Antibody variants against a bacterial glutaredoxin

The target is a bacterial glutaredoxin: MAANIEIYTWSTCPFCIRAKALLDKKQAEYQEYTIDGDDVEREKMAKRANGRRSLPQIFIKDQHIGGCDDLYELEDQGKLDQLLEV

The starting antibody Fv, with its heavy (HC) and light (LC) chains each numbered sequentially: VH: QVQLVESGGGVVRPGRSLRLSCAASGFDVGGYKMNWVRQAPGKGLEWVAYISHSIGLIYYRDSVKGRFTISRDDSKNTLYLQMNSLRTEDTAVYYCARGTVIELPFGYDVSVMGVWGLGTTVTVSS VL: DIVMTQSPLSLSVTPGEPASISCRSSQSLVDSLGYNKLDWYLQKPGHSPQLLIYLASNRYSGVPDRFSGSGSGTEYTLKISRVEAEDVGVYYCMQSKSPSRTFGQGTKLEIK

Backbone model:
């Protein structure tokens, strides 16, 4: 079974596209929340993301990963595949 | 107010161990990339290690791999550096530094060492 | 490791005059998003380091506008338009392109 993956995005965010490209390359299924202009949803995201308000914010198995750079760092360390497994 | 206070430095012989602590206040250590940076007497800055926010990805400079262990205790809001097999070249002031998050346009952010402690001195000598 | 080379290593400046410090990297510091992963720090005598410039050209909070950064790729410059007595200390560039961060050797700025 695939790990639960959630990503918060803005539709105009190139870093969101880049993060999704990595997840797509891994053939991962993820739930995307596109939250442009929605301050209430942005605050809900921030509470889960240790106060971070930037986009994207990524959660795997309910664990806060961070943004695009953090996801790519997991890949560079060879740790992303294991995290994506159930 | 955000603050970092290092402790645990001292004078030890080569081959011995020390554990450094960095007590944080005003923020949760688990939410930030936390760094150790050292400075040998009369020398420049040298990055030692960091532990990432949340899941705790760890990186070390090559010269300390296998000898040093960075760790974080979220319940005590404290960062640690366990230093084993100490060598004379490990003599330095050791700083704790927080990777402050800066939001940039178009949803980008960056982690920069914007908060530093006062340092704790480690001396390794015969 | 990415090697960071600063020049000059020491600089004496008359108050009110400009200063310029160069930093060269052994590899490009441009990340996949186009940012230059180069920061500048100042360590004043007897103090901990403090961040001045991040991502090559952005002033950190509270840094006076007489400090500016420029450059891209492998070549970076920190400029102080009018040096003041409080600017005395050692300036370091640092790359964060690699997880294994590296600093330049430092540039000591003194007042004549």
């Amino acid at each position: 079974m695939a790990a639960n993956i959630e990503i918060y995005t803005w539709s105009t965010c190139p870093f969101c596209i880049r993060a999704k490209a990595l997840l797509d390359k891994k053939q991962a299924e993820y739930q995307e929340y596109t939250i442009d202009g929605d301050d209430v949803e942005r605050e809900k995201m921030a509470k889960r993301a240790n106060g971070r308000r930037s986009l994207p914010q990524i959660f795997i198995k309910d664990q806060h990963i961070g943004g695009c750079d953090d996801l790519y760092e997991l890949e560079d360390q060879g740790k992303l595949d294991q995290l994506l497994e159930v | 107010q955000v603050q970092l206070v290092e402790s645990g430095g001292g004078v030890v012989r080569p081959g011995r161990s020390l554990r450094l602590s960095c007590a944080a206040s005003g923020f949760d250590v688990g939410g930030y990339k936390m760094n150790w940076v050292r400075q040998a007497p009369g020398k420049g800055l040298e990055w030692v290690a960091y532990i990432s926010h949340s899941i705790g990805l760890i990186y070390y400079r090559d010269s300390v791999k296998g000898r040093f262990t960075i760790s974080r205790d979220d319940s005590k809001n404290t960062l640690y550096l366990q230093m084993n097999s100490l060598r004379t070249e490990d003599t330095a002031v050791y700083y704790c530094a927080r990777g402050t998050v800066i939001e940039l346009p178009f949803g980008y952010d960056v982690s920069v060492m914007g908060v530093w402690g006062l340092g704790t001195t480690v001396t390794v000598s015969s | 490791d990415i090697v960071m080379t600063q020049s000059p290593l020491s600089l004496s400046v008359t108050p009110g005059e400009p200063a310029s410090i160069s930093c060269r990297s052994s590899q490009s510091l441009v990340d996949s998003l186009g940012y230059n992963k180069l920061d500048w720090y100042l360590q004043k005598p007897g103090h901990s380091p403090q961040l001045l410039i991040y991502l090559a050209s952005n002033r950190y909070s509270g840094v006076p506008d007489r400090f500016s950064g420029s450059g891209s790729g492998t070549e970076y410059t920190l400029k102080i338009s009018r040096v003041e007595a409080e600017d005395v200390g050692v300036y370091y560039c640092m790359q964060s392109k690699s997880p294994s961060r590296t600093f330049g050797q430092g540039t000591k700025l003194e007042i004549k």

Nothing here has been measured at the bench; all structures and effects on binding are computed predictions.

The first candidate carries LC D31→N, and its predicted effect is to improve binding greatly over the start. Neither side chain at this CDR-L1 position holds a steady contact with the target, so direct contacts do not explain the gain. One plausible reason is that the loop lies near the target's acidic D69 and D76, where shedding a negative charge would ease repulsion. The interface also shifts elsewhere: target R52 loses hydrogen bonds to HC G31 and H53 but gains a salt bridge to HC D109. The edit is kept, making this the best design so far.

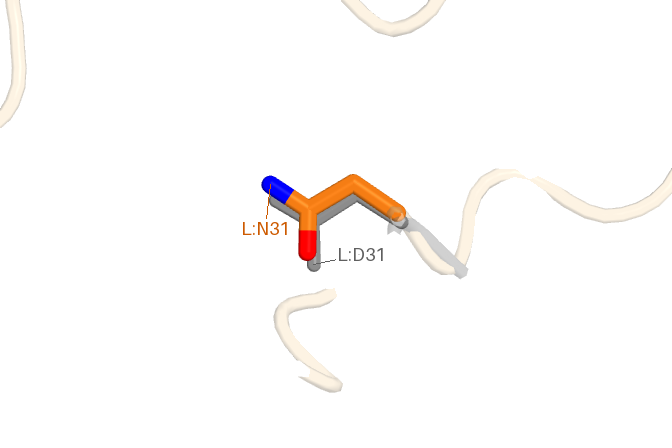
LC D31→N, with the old binder laid onto the new pose, the old side chain gray and the new one orange; target residues, blue in close-ups, are too distant to be drawn here. Here and below, any dashes link polar atoms that lie close in one sampled model; the text follows the consensus of the predictions, so the two can differ.

Following LC K97→R, predicted affinity turns out about the same as that of the best design so far. The lysine in CDR-L3 has no lasting partner, whereas arginine forms a salt bridge with target D76. A surface salt bridge may barely repay the cost of displacing water and immobilizing a flexible side chain. The edit is set aside.

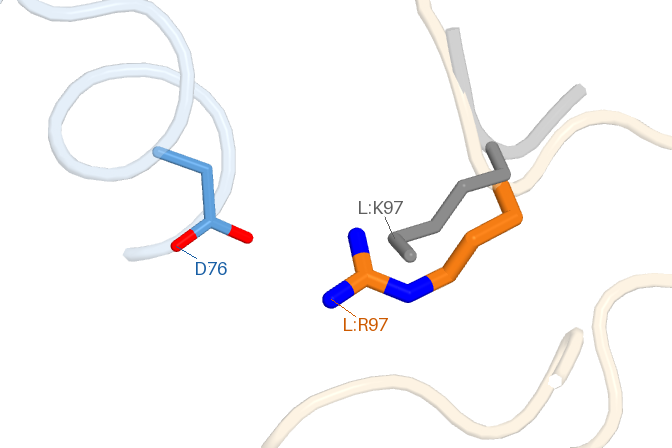
LC K97→R, shown with target D76.

As a result of HC V101→H/LC S32→Y, modelled affinity decreases sharply. In CDR-H3, histidine rests against target R52 just as valine does. In CDR-L1, serine's hydrogen bond to target D76 is lost, and the much larger tyrosine lies against target R18, C68 and Y72, with hydrogen bonds to R18 and C68. Its neighbor LC L33 loses contact with target Y72. The ring may crowd the loop, although either edit could be responsible for the drop. Neither is kept.

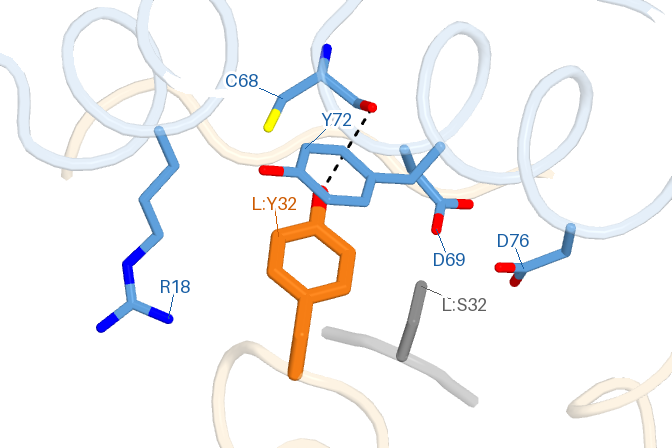
LC S32→Y, shown with target R18, C68, D69, Y72 and D76.

According to the model, LC K97→R/LC P99→A likely enhances binding. Arginine again pairs with target D76, and alanine, further along CDR-L3, sits against target Q77 as proline does. Proline restricts the backbone, so replacing it might help the loop settle around the new salt bridge. Arginine alone made little difference, but this comparison cannot say whether alanine helps by itself or only in combination. Both edits join the best design so far.

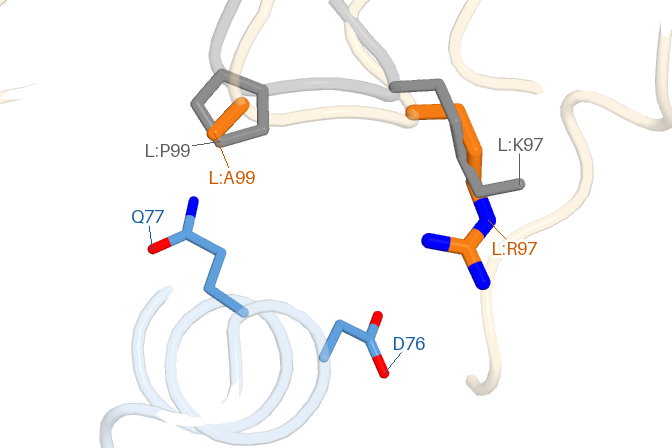
LC K97→R/LC P99→A, shown with target D76 and Q77.

Applied to this design, LC R97→E is predicted to yield a much looser binder. The salt bridge to target D76 gives way to a close approach between negative charges, and HC Y50 loses its hydrogen bond to target Q77. Since gaining the bridge did little by itself, the newly introduced repulsion probably accounts for much of the penalty. Arginine stays.

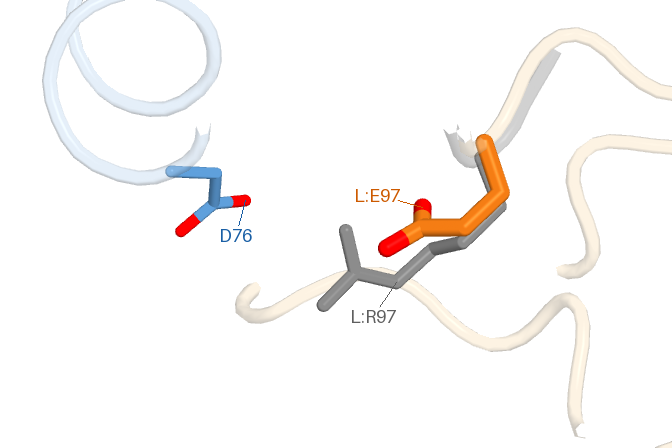
LC R97→E, shown with target D76.

What LC L33→R does to predicted binding, relative to the best design so far, is reduce it. This CDR-L1 leucine nestles against target R18, C68 and Y72. Arginine retains the Y72 contact, touches target F15 and forms salt bridges with target D69 and D76, but leaves R18 and C68. The added charge pairs apparently do not make up for the fit of a compact, nonpolar side chain. Leucine is retained.

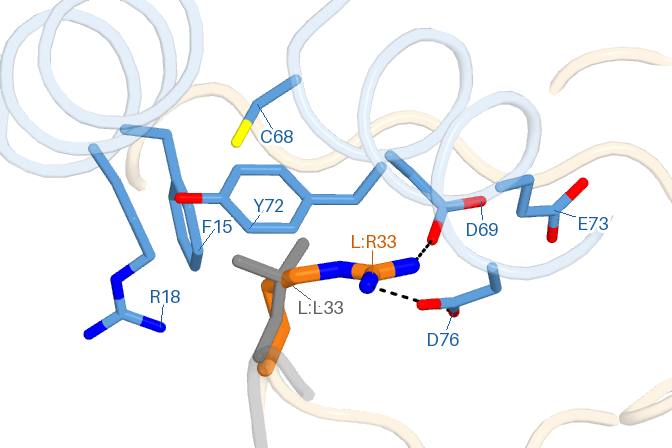
LC L33→R, shown with target F15, R18, C68, D69, Y72, E73 and D76.

With HC S54→L/LC L33→W, computed affinity turns out far lower. Before the edits, HC S54 in CDR-H2 hydrogen-bonds to target N50 and touches target H64, while LC L33 occupies its site by target R18, C68 and Y72. The model cannot place the edited antibody reliably, so there are no new contacts to interpret. Both replacements add bulk, and a leucine side chain cannot supply serine's hydrogen bond, but these are only possible causes. Both edits are dropped.

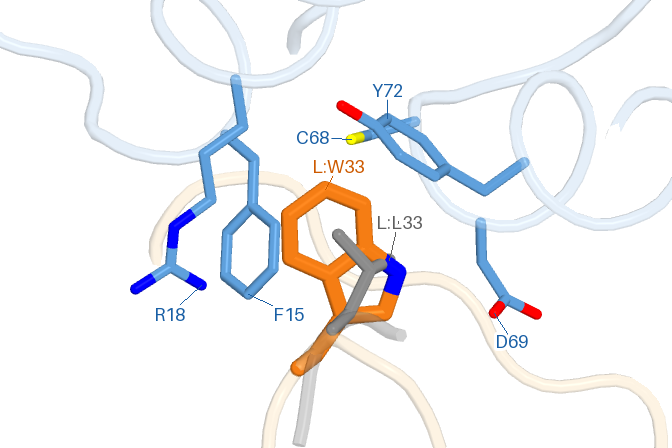
LC L33→W, shown with target F15, R18, C68, D69 and Y72.

As a result of HC Y108→L, predicted affinity increases. The CDR-H3 tyrosine lies against target F15 and D69 and hydrogen-bonds to D69. Leucine touches the same residues without that bond. Elsewhere, HC D109 no longer sits close to the like charge of target D70, and LC S32 comes into contact with target Y72. A smaller side chain may let the surrounding loops seat more comfortably. The edit is carried forward.

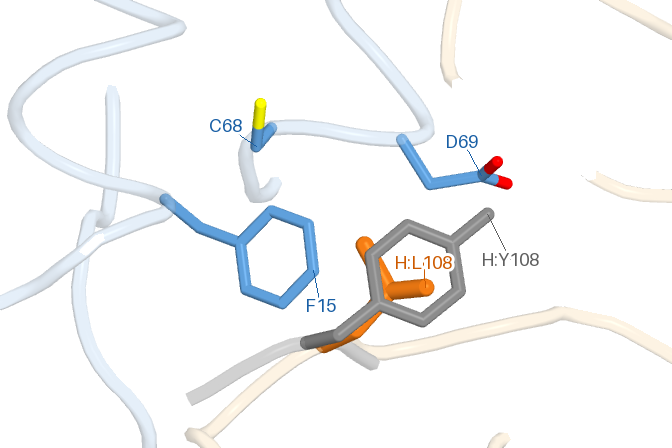
HC Y108→L, shown with target F15, C68 and D69.

The model suggests that LC L33→K diminishes binding, and by a wide margin. Lysine touches target F15 and forms a salt bridge with target D69, but gives up leucine's packing across target R18, C68, D69 and Y72. The salt bridge between HC K33 and target D70 also disappears. The result echoes arginine at this position and supports the inference that nonpolar fit matters more here than pairing with a nearby acid. Leucine stays.

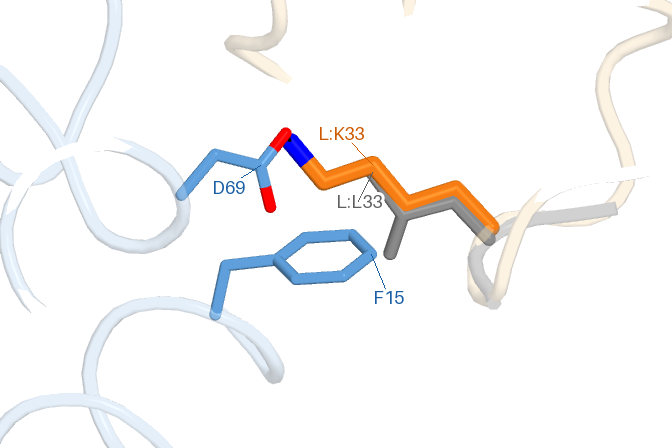
LC L33→K, with the old binder laid onto the new pose, shown with target F15 and D69.

Introducing HC S54→D yields a binder predicted to be about equivalent to the best design so far. Aspartate preserves serine's hydrogen bond to target N50 and its contact with target H64, and adds a hydrogen bond to the H64 backbone. Either short, polar side chain seems to suit the site, and the extra bond brings no evident benefit. The design keeps serine.

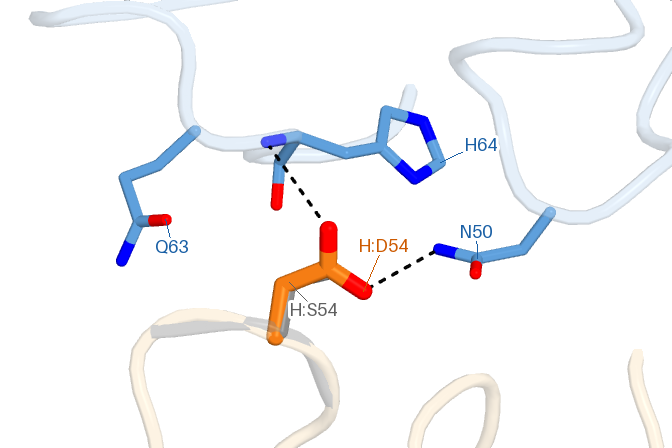
HC S54→D, shown with target N50, Q63 and H64.

The expected effect of HC D109→E/LC N31→F is to reduce binding greatly. In CDR-H3, glutamate maintains aspartate's salt bridge to target R52 and hydrogen bonds to target S54 and Q57, but the longer side chain brings its charge close to target D70. In CDR-L1, an asparagine that only grazes target D69 and D76 becomes a ring pressed against target F15, D69 and Y72. HC Y50 and Y59 also lose their hydrogen bonds to target Q77. Repulsion, crowding or both could be at work, and this candidate cannot separate them. Neither edit is kept.

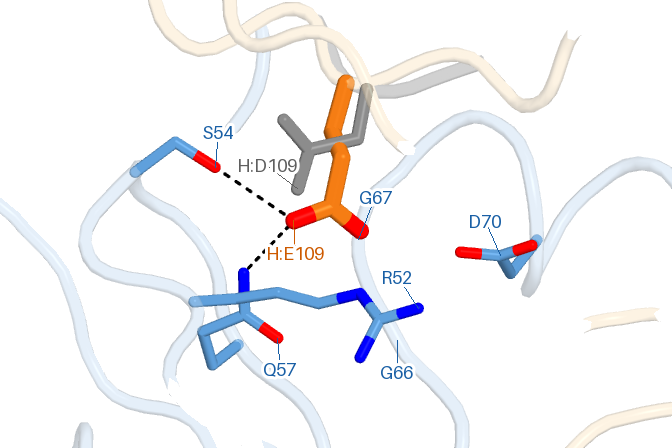
HC D109→E, shown with target R52, S54, Q57, G66, G67 and D70.

After HC F106→V/HC L108→D, modelled affinity comes out higher. Both positions lie in CDR-H3. Valine maintains phenylalanine's contact with target F15. Where leucine simply rests against target F15 and D69, aspartate touches F15 and C68, hydrogen-bonds to the backbone of target C68 and D69, and makes a backbone-to-backbone hydrogen bond with target L55. Elsewhere, HC E103 engages target R53, while LC S32 lets go of target Y72 and D76.

An acid beside target D69 might look unfavorable, but backbone NH groups are good partners for a short carboxylate, which may be why it fits. The contribution of each edit is unknown because they arrive together. Both enter the best design so far.

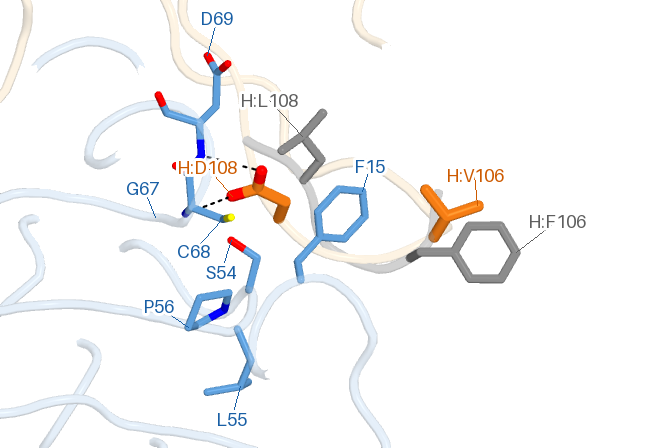
HC F106→V/HC L108→D, shown with target F15, S54, L55, P56, G67, C68 and D69.

By the model's account, LC R101→P likely has little effect on binding. The CDR-L3 arginine forms a salt bridge with target E73, whereas proline makes no persistent contact. HC K33 also loses its bridge to target D70. The contacts do not explain why these losses cost so little, a reminder that a visible salt bridge need not be an essential one. Arginine remains.

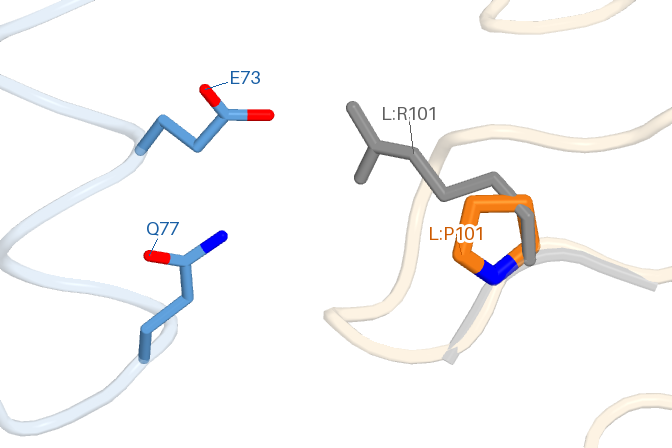
LC R101→P, shown with target E73 and Q77.

Applied to the best design so far, HC S54→D/LC A99→P gives a binder of much the same predicted strength. Aspartate again keeps serine's contacts with target N50 and H64 and adds a hydrogen bond to the H64 backbone. Proline takes alanine's place against target Q77. Both edits may be neutral, or small effects may cancel. Neither is adopted.

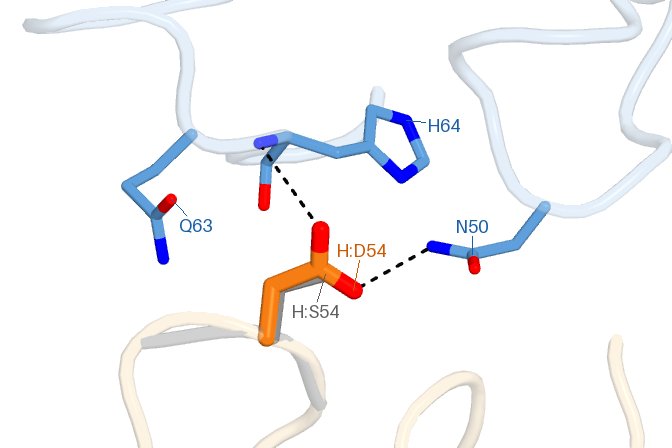
HC S54→D, shown with target N50, Q63 and H64.

What LC A99→P alone does to predicted binding is essentially nothing. Either residue lies against target Q77, and no other contact changes. This argues against cancellation in the previous candidate. It also shows that alanine is dispensable in the present design, so the earlier gain from LC K97→R/LC P99→A cannot safely be credited to alanine alone. The design is left as it is.

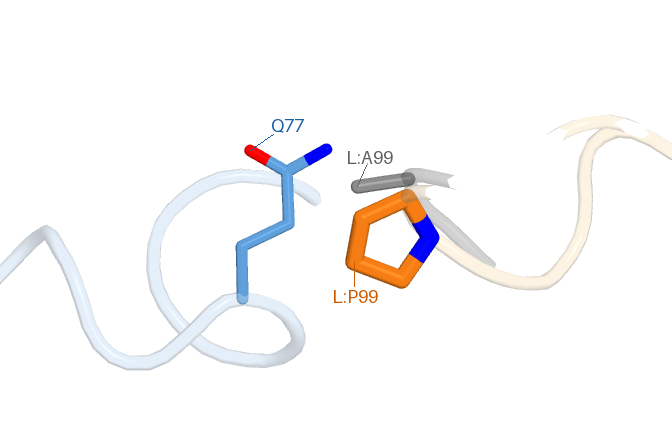
LC A99→P, shown with target Q77.

The best design overall carries HC F106→V/HC Y108→D/LC D31→N/LC K97→R/LC P99→A. Its interface is modelled with confidence, and it is predicted to bind far better than the start.

Its sequence is: VH: QVQLVESGGGVVRPGRSLRLSCAASGFDVGGYKMNWVRQAPGKGLEWVAYISHSIGLIYYRDSVKGRFTISRDDSKNTLYLQMNSLRTEDTAVYYCARGTVIELPVGDDVSVMGVWGLGTTVTVSS VL: DIVMTQSPLSLSVTPGEPASISCRSSQSLVNSLGYNKLDWYLQKPGHSPQLLIYLASNRYSGVPDRFSGSGSGTEYTLKISRVEAEDVGVYYCMQSRSASRTFGQGTKLEIK

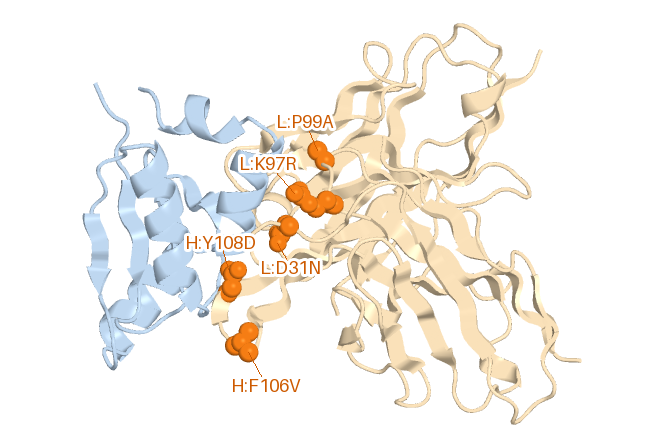
The whole final complex, with the target pale blue, the binder pale orange and the side chains that differ from the start shown as orange spheres.

The predictions favor a binder that sets CDR-H3 against target F15 and the backbone of target L55, C68 and D69. Smaller side chains do well here: leucine is preferred to tyrosine at HC 108, and aspartate there together with valine at HC 106 is better still. Alongside them, HC D109 engages target R52, S54 and Q57. In CDR-H2, a short polar residue at HC 54, serine or aspartate, suits target N50 and H64. HC K33, Y50, H53, I55 and Y59 also line the modelled interface, as do LC Y35 and K37, though their preferences are untested.

On the light chain, the predictions favor neutral asparagine over aspartate at LC 31, and leucine at LC 33 against target R18, C68, D69 and Y72. They also favor a positive residue at LC 97 near target D76, with arginine the one that forms a salt bridge. LC 99 and LC 101 are more forgiving, each tolerating proline.

The clearest things to avoid are a negative charge at LC 31 or LC 97 and a long positive side chain at LC 33. Aromatic rings at LC 31, 32 and 33 are suspect, as are leucine at HC 54, histidine at HC 101 and glutamate at HC 109, although each fares badly only as part of a pair. Much of this target surface is acidic, yet the favored charge depends on what each side chain faces: positive beside target D76 at LC 97, none in the packing site at LC 33, and negative where HC 108 can reach the target's backbone.